Client: The target is an acetyltransferase from Erythrobacteraceae: MNVKARIRRFVMQRYWKMDIHPSARIANTAYIDRTWPGGIHIGAGAIVDEEASVLTHDMTRGIYLDTHVGEGSYLGIRAIVMPGITIGKHCHILAGAVVTRDVADGQRVAGNPAKVVNAPKLDHEIAAI

The starting nanobody, numbered sequentially along its chain, is: QVQLVESGGGSVQAGGSLRLSCAASGRTFYLYDMAWFRQAPGKERENVAVILPTGYDTYYAESVKGRFTISRDNAKNTVYLQMNSLKPEDTAVYYCAAVRPSYGDTFGASDYDYWGQGTQVTVSS

Predicted structure:
């Protein structure tokens, strides 16, 4: 991990007091909501990709909420996790997904609003062309 | 931007084991979907196994389920393919491939942007 990433992690964990497991990896351009940093919960081995957002404050309703990204879950490029959402363990939030409901362990979700999608099957790809 | 180098290929008797490694360049390796493909002489290149960025999501071709295990070490920028109970039909050139995750569920060779040079695996009866 480079110096810039170490400084950013230090600020999030020590200054903002965010609940981010040391083994989690957060891309430099990801937005981790600082308006309510106590509501950030990111588990071991989770990955938050570029320009993804993890939100904890609903400014419209004035509500502070706990948002969870479970152990080993992946948030794709530009994905958005709305305030108060729980992403379970080993989930895959596809690029650009807007997560407005909780995601159960092991689920894959895509789209806006995000919906569960099927796991890919390798054998279908063999017949292409 | 991403360079991939396979190693660990060789010759082994049926029933034997081999472990392939794929060393990747770049500081963003942990953000890539990684796969092993193989190509036997006169056949189309086929996807053998896929592993997603966290290492928790893996997918296997039916022909290798239970015998092959894909894994990754994001700290070492390396992907592995542990091949057990090898059969002569596993003989092929094995390729490591990489792509940034996308919106769709596609695992075809055309979906992958970066490829290694390949490593030969030969399984004799």
């Amino acid at each position: 991990m480079n110096v810039k990433a170490r400084i950013r992690r230090f600020v999030m964990q020590r200054y903002w007091k965010m609940d981010i497991h040391p083994s989690a990896r957060i891309a430099n351009t990801a937005y981790i909501d600082r308006t309510w940093p106590g509501g950030i919960h990111i588990g071991a081995g989770a990955i938050v990709d570029e320009e993804a957002s993890v939100l904890t404050h609903d400014m419209t309703r004035g509500i502070y909420l706990d948002t969870h990204v479970g152990e080993g879950s992946y948030l794709g490029i530009r994905a958005i996790v709305m305030p108060g959402i729980t992403i379970g363990k080993h989930c895959h939030i596809l690029a650009g997904a807007v997560v407005t409901r909780d995601v159960a362990d092991g689920q894959r979700v895509a789209g806006n609003p995000a919906k569960v999608v099927n796991a890919p099957k390798l054998d279908h790809e063999i017949a292409a062309i | 931007q991403v360079q991939l180098v396979e190693s660990g290929g060789g010759s082994v008797q049926a029933g034997g084991s081999l472990r392939l490694s794929c060393a990747a360049s770049g500081r963003t390796f942990y953000l890539y979907d990684m796969a092993w493909f193989r190509q036997a002489p006169g056949k189309e290149r086929e996807n053998v196994a896929v592993i997603l960025p966290t290492g928790y999501d893996t997918y296997y071709a039916e022909s290798v389920k239970g015998r092959f295990t894909i894994s990754r070490d994001n700290a070492k920028n390396t992907v592995y393919l542990q091949m057990n109970s090898l059969k002569p039909e596993d003989t092929a050139v094995y390729y490591c491939a990489a792509v940034r995750p996308s919106y769709g569920d596609t695992f075809g060779a055309s979906d992958y942007d970066y490829w290694g040079q390949g490593t030969q695996v030969t399984v004799s009866s």

Consultant: Every binding outcome here is calculated from the interface of a predicted structure, so nothing is measured.

Client: The first round makes two swaps in the binder's CDR3, G104I/D105E. What happens?

Consultant: The pair is predicted to bind better and becomes the baseline, the design that new swaps build on. Position 104 has no consistent target contact as glycine or isoleucine. E105 keeps aspartate's salt bridge to target R108 but gives up contact with target P120, and binder E62 stops packing against target D123. These contacts don't explain the gain, and neither swap can be credited alone.

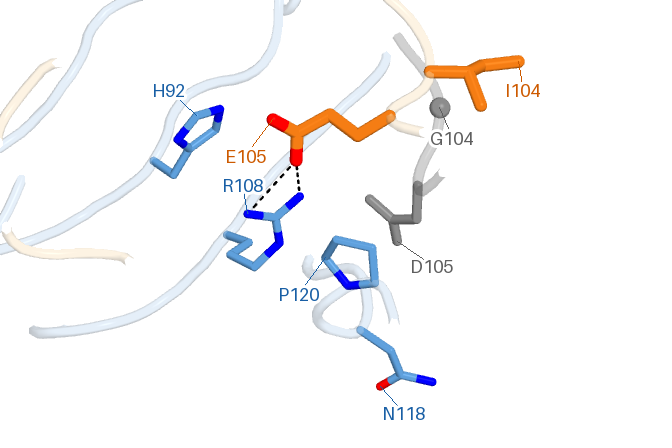
G104I/D105E near target H92, R108, N118 and P120, with old side chains in gray, new ones in orange and target residues in blue. The close-ups each come from a single predicted structure, whose polar contacts are dashed; some don't hold up in repeat predictions, and the text doesn't count them.

Client: What about Y59W, in CDR2?

Consultant: Predicted affinity is far lower. The tyrosine hydrogen-bonds to target R108 and rests against target P120, whereas with tryptophan the binder cannot be placed reliably. The larger ring may not fit, but there is no dependable structure to confirm that. Y59 stays.

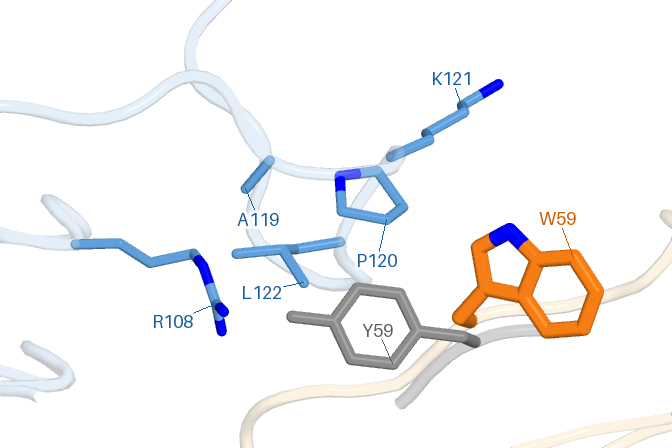
Y59W with target R108, A119, P120, K121 and L122.

Client: How does D33N in CDR1 fare?

Consultant: It is favored by the calculation and joins the baseline. Neither side chain stays in touch with the target, so direct contacts offer no explanation. The swap removes a negative charge while keeping nearly the same shape, which might help the binder's loops or its overall electrostatics.

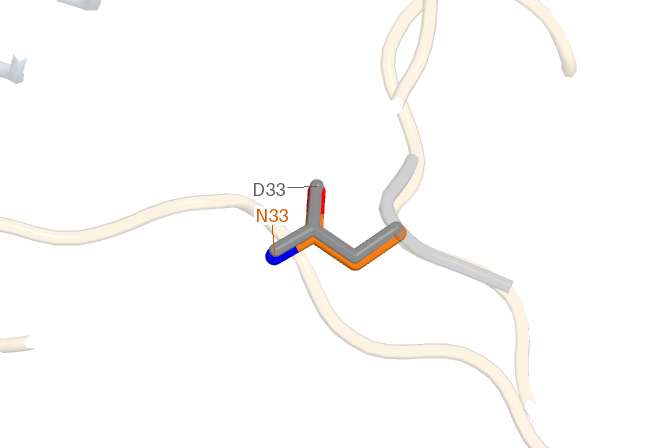
D33N, with no target residue near enough to be drawn.

Client: And Y56R in CDR2?

Consultant: That design is predicted to bind far worse. Tyrosine lies against target G72 and H90. Arginine keeps H90 and adds a hydrogen bond to it, but leaves G72. Binder T54 also loses G72, and binder Y103 loses target G96. The new bond apparently cannot make up for the fit of a flat ring.

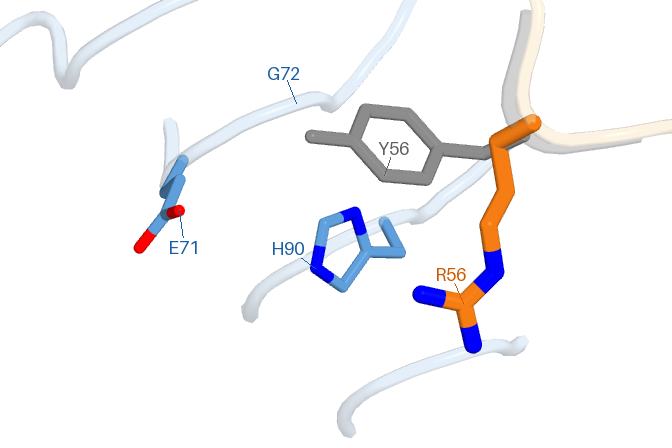
Y56R beside target E71, G72 and H90.

Client: What does P101F do in CDR3?

Consultant: It lowers predicted affinity. Proline sits against target Y74, while phenylalanine meets target I77 instead, and binder Y103 comes away from target G96. Proline also restricts the backbone, so the swap may cost both a useful contact and the loop's shape.

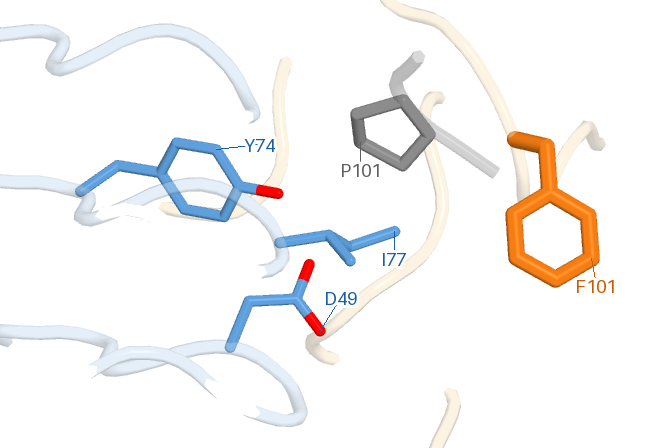
P101F among target D49, Y74 and I77.

Client: This round returns to position 59 with Y59R. How does it compare?

Consultant: Predicted affinity is about the same, and the baseline keeps tyrosine. The hydrogen bond to target R108 and the contact with target P120 disappear, and the new positive charge sits near R108. However, binder D57 gains a salt bridge to R108 and binder V50 reaches target L122, which may offset those costs.

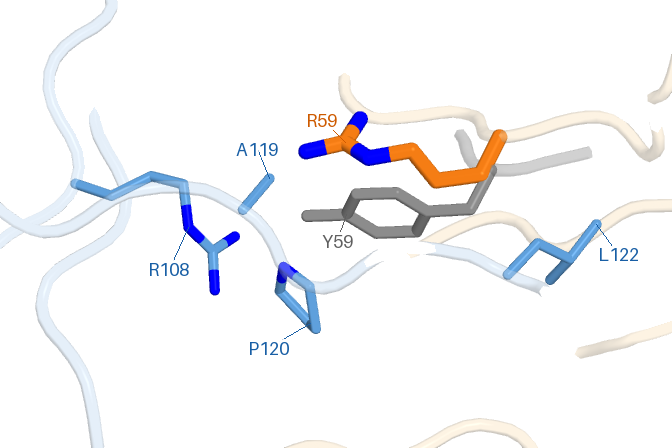
Y59R with target R108, A119, P120 and L122.

Client: What about Y103F, which removes a hydroxyl in CDR3?

Consultant: The calculation has no real preference, so Y103 remains. Both rings lie against target A95 and G96, suggesting that the hydroxyl adds little. Binder R27 loses its contact with target N2 at no evident net cost.

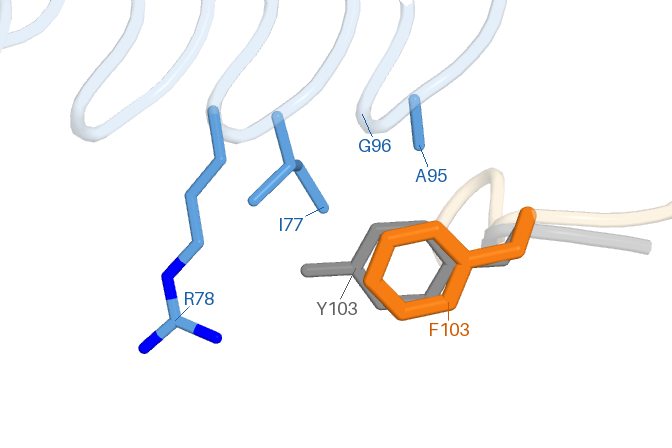
Y103F near target I77, R78, A95 and G96.

Client: How does Y56T come out?

Consultant: It is disfavored by the calculation. Threonine touches target H90 but not G72, and binder E62 loses a backbone hydrogen bond with target D123, although binder V50 picks up target L122. With both arginine and threonine falling short, a broad ring seems to suit this loop surface.

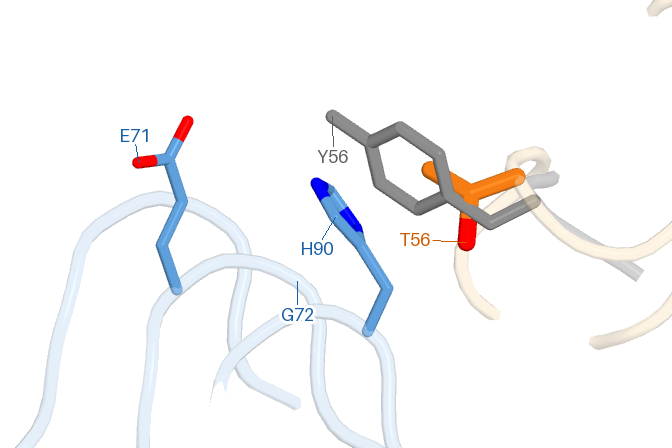
Y56T beside target E71, G72 and H90.

Client: This round combines two CDR2 swaps, D57W/Y59L. What is the result?

Consultant: Predicted binding is essentially unchanged, and neither swap is kept. D57 only grazes target H92 and R108, whereas tryptophan spreads over target R108, A119 and P120. L59 lacks tyrosine's hydrogen bond to R108 but keeps P120 and, along with binder V50, reaches target L122. Extra packing may balance the lost bond, though the two swaps' effects cannot be separated.

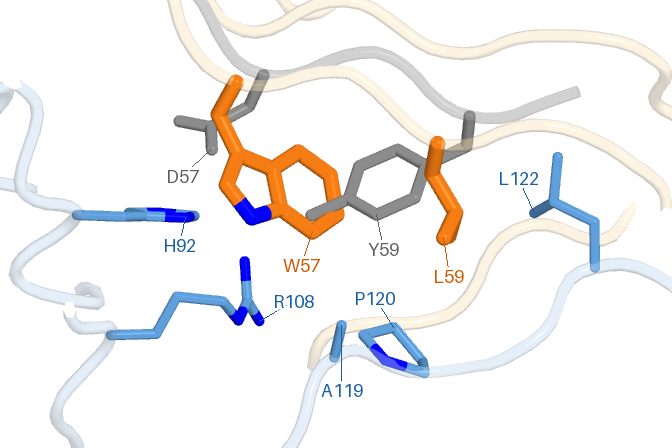
D57W/Y59L with target H92, R108, A119, P120 and L122.

Client: What happens with Y30R in CDR1?

Consultant: The calculation strongly disfavors it. Tyrosine nestles against target R25 and I47, and the arginine variant yields no trustworthy arrangement of the complex. Losing the ring and putting a positive charge beside R25 could both hurt, but that is inferred from the old contacts alone.

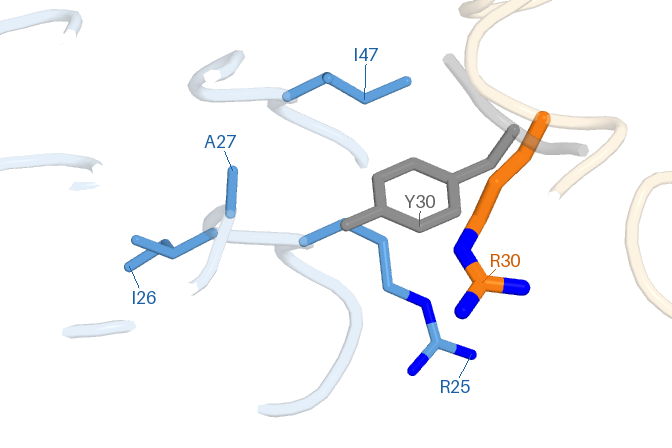
Y30R near target R25, I26, A27 and I47.

Client: And F107S in CDR3?

Consultant: It is predicted to bind worse. Phenylalanine covers target P120 and L122, while serine reaches only L122. Binder V50 and Y59 gain contacts with target L122 and A119 respectively, but binder E62 loses the backbone hydrogen bond with target D123. A small polar side chain is probably a poor cover for this nonpolar patch.

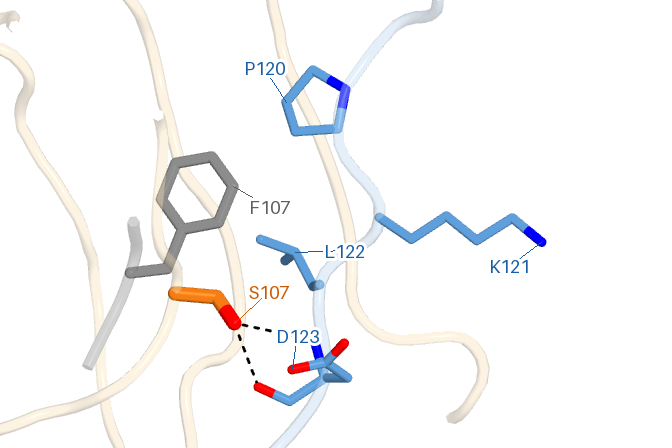
F107S alongside target P120, K121, L122 and D123.

Client: What does Y30Q do?

Consultant: Predicted affinity is much lower. Glutamine touches target R25 and hydrogen-bonds to it, but misses target I47. Binder R27 and R100 also lose their packing against target N2 and I77 respectively. Binder V50 gains target L122, and binder E62's charge no longer sits close to target D123, yet these changes evidently don't compensate.

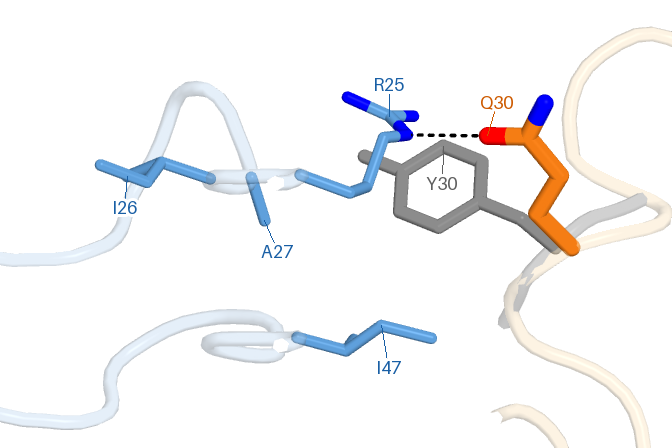
Y30Q with target R25, I26, A27 and I47.

Client: And the smaller Y30S?

Consultant: This too is predicted to bind far worse, so Y30 stays. Serine hydrogen-bonds to target R25 but packs against neither R25 nor I47, and binder R27 and R100 lose the same contacts as with glutamine. Charged and neutral replacements all fare badly, which points to the missing ring as the shared cause.

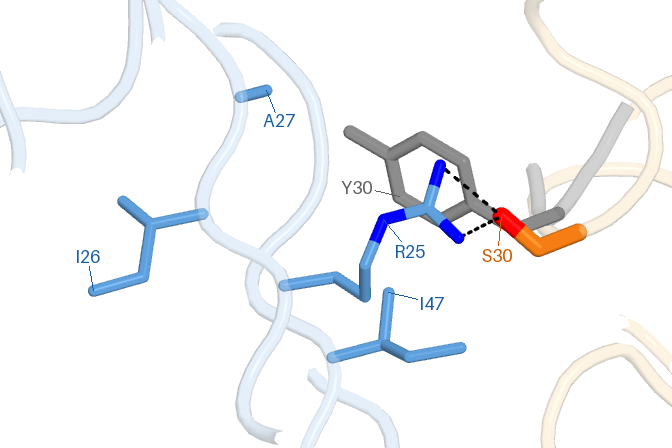
Y30S beside target R25, I26, A27 and I47.

Client: How about D57E in CDR2?

Consultant: Predicted affinity is higher, and this becomes the baseline. Where aspartate only brushes target H92 and R108, glutamate forms a hydrogen bond with H92 and a salt bridge with R108. Binder Y59 also gains target A119. The charge is unchanged, so the extra methylene probably supplies the reach needed to engage both partners.

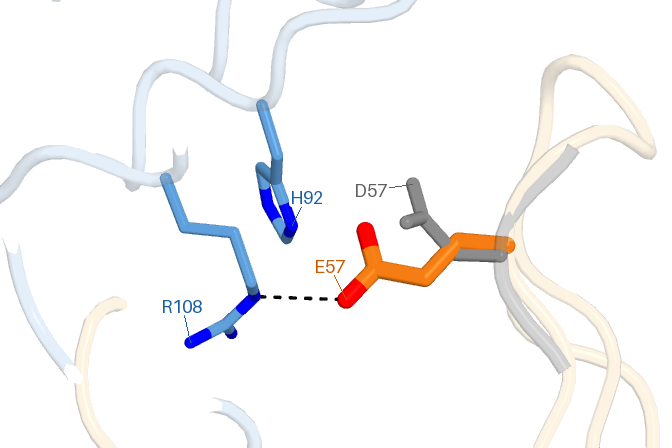
D57E with target H92 and R108.

Client: What comes of L52V, in the same loop?

Consultant: The design is predicted to bind worse. Leucine and valine both make only marginal contact with target H92. Binder E105 loses target L94, while binder E57 and Y59 gain packing against target R108 and L122 respectively. These mixed changes don't clearly explain the drop, though leucine may help support the neighboring side chains.

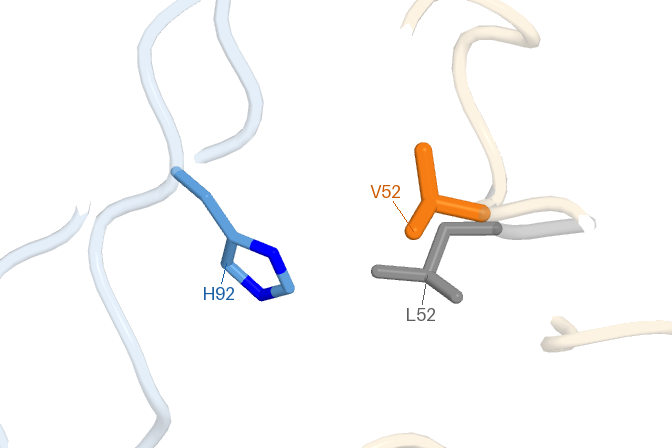
L52V next to target H92.

Client: What about E57N?

Consultant: It is heavily disfavored by the calculation. The hydrogen bond to target H92 and the salt bridge to target R108 vanish, leaving asparagine just skimming target H90, C91 and H92. Binder V50 and L52 gain target L122 and H92 respectively, while binder R100 loses target I77. Asparagine is shorter and neutral, so this fits a need for both reach and negative charge to hold those polar contacts.

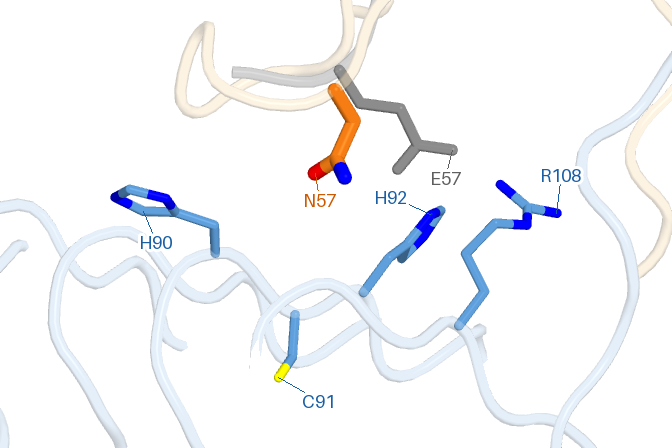
E57N among target H90, C91, H92 and R108.

Client: How does R100M in CDR3 fare?

Consultant: Predicted affinity falls sharply. Arginine forms a salt bridge with target D49 and leans on target I77, while methionine makes no lasting target contact. Methionine is also long and flexible, so the positive charge is probably what holds the side chain in place.

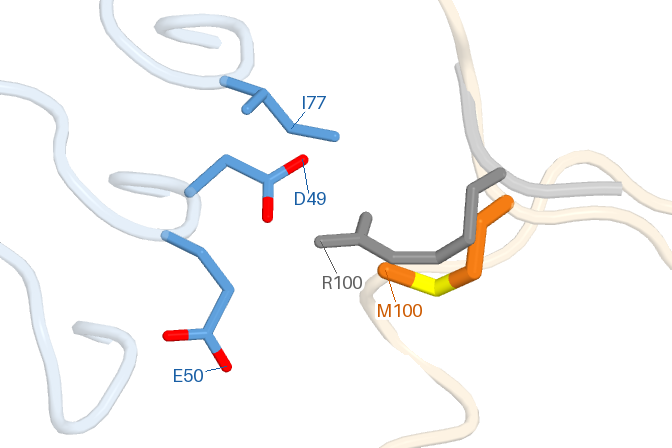
R100M near target D49, E50 and I77.

Client: And R100N, with a polar side chain?

Consultant: It is also predicted to bind far worse, and R100 stays. Asparagine holds neither target D49 nor I77. The losses spread, with binder Y59, P101 and E105 parting from target A119, Y74 and L94 respectively. Polarity alone seems no substitute for a long, positively charged side chain.

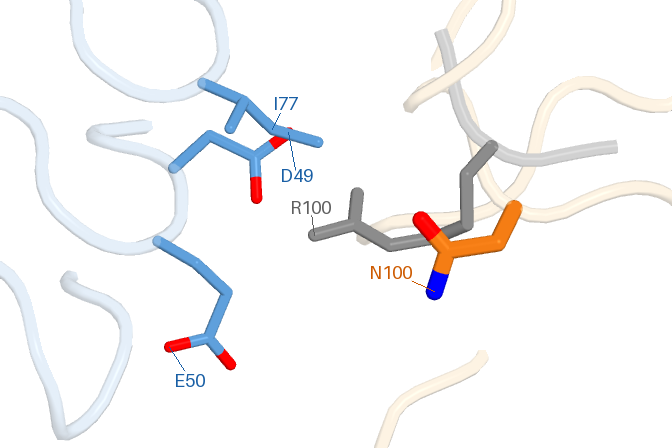
R100N with target D49, E50 and I77.

Client: Which design comes out best overall?

Consultant: The one carrying D33N/D57E/G104I/D105E. It is predicted to bind far better than the starting nanobody, and its interface is modelled with confidence. Its sequence is: QVQLVESGGGSVQAGGSLRLSCAASGRTFYLYNMAWFRQAPGKERENVAVILPTGYETYYAESVKGRFTISRDNAKNTVYLQMNSLKPEDTAVYYCAAVRPSYIETFGASDYDYWGQGTQVTVSS

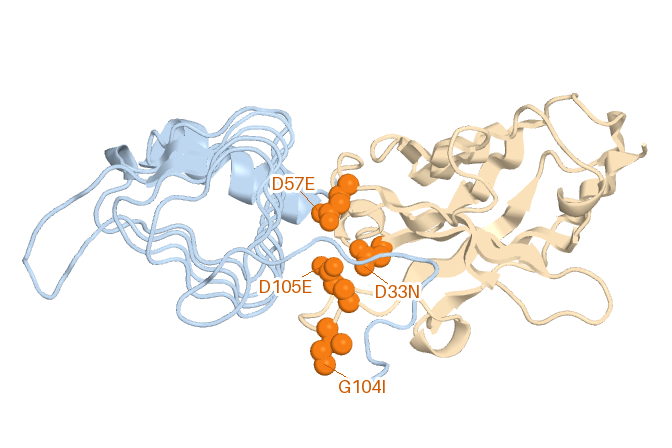
The whole final complex, with the target in pale blue, the binder in pale orange and the side chains changed from the start as orange spheres.

Client: So what does this target want from a binder?

Consultant: The predictions favor complementary charges on side chains long enough to reach their partners. Binder R100 pairs with target D49, and binder E57 engages target H92 and R108. Binder E105 also pairs with R108, although its benefit cannot be separated from that of I104. Away from direct contact, asparagine is preferred to aspartate at binder position 33.

They also favor rings against the target's loops: binder Y30 on target R25 and I47, binder Y56 on target H90, binder P101 on target Y74, and binder F107 on target P120 and L122. There is some freedom elsewhere in the binder, since Y103F, Y59R and D57W/Y59L each leave predicted affinity about level.

The calculations argue against neutralizing binder R100, putting asparagine at 57, tryptophan at 59, valine at 52 or phenylalanine at 101. They also disfavor trading the aromatic rings at 30, 56 and 107 for polar or charged side chains, even where the trade brings a new hydrogen bond.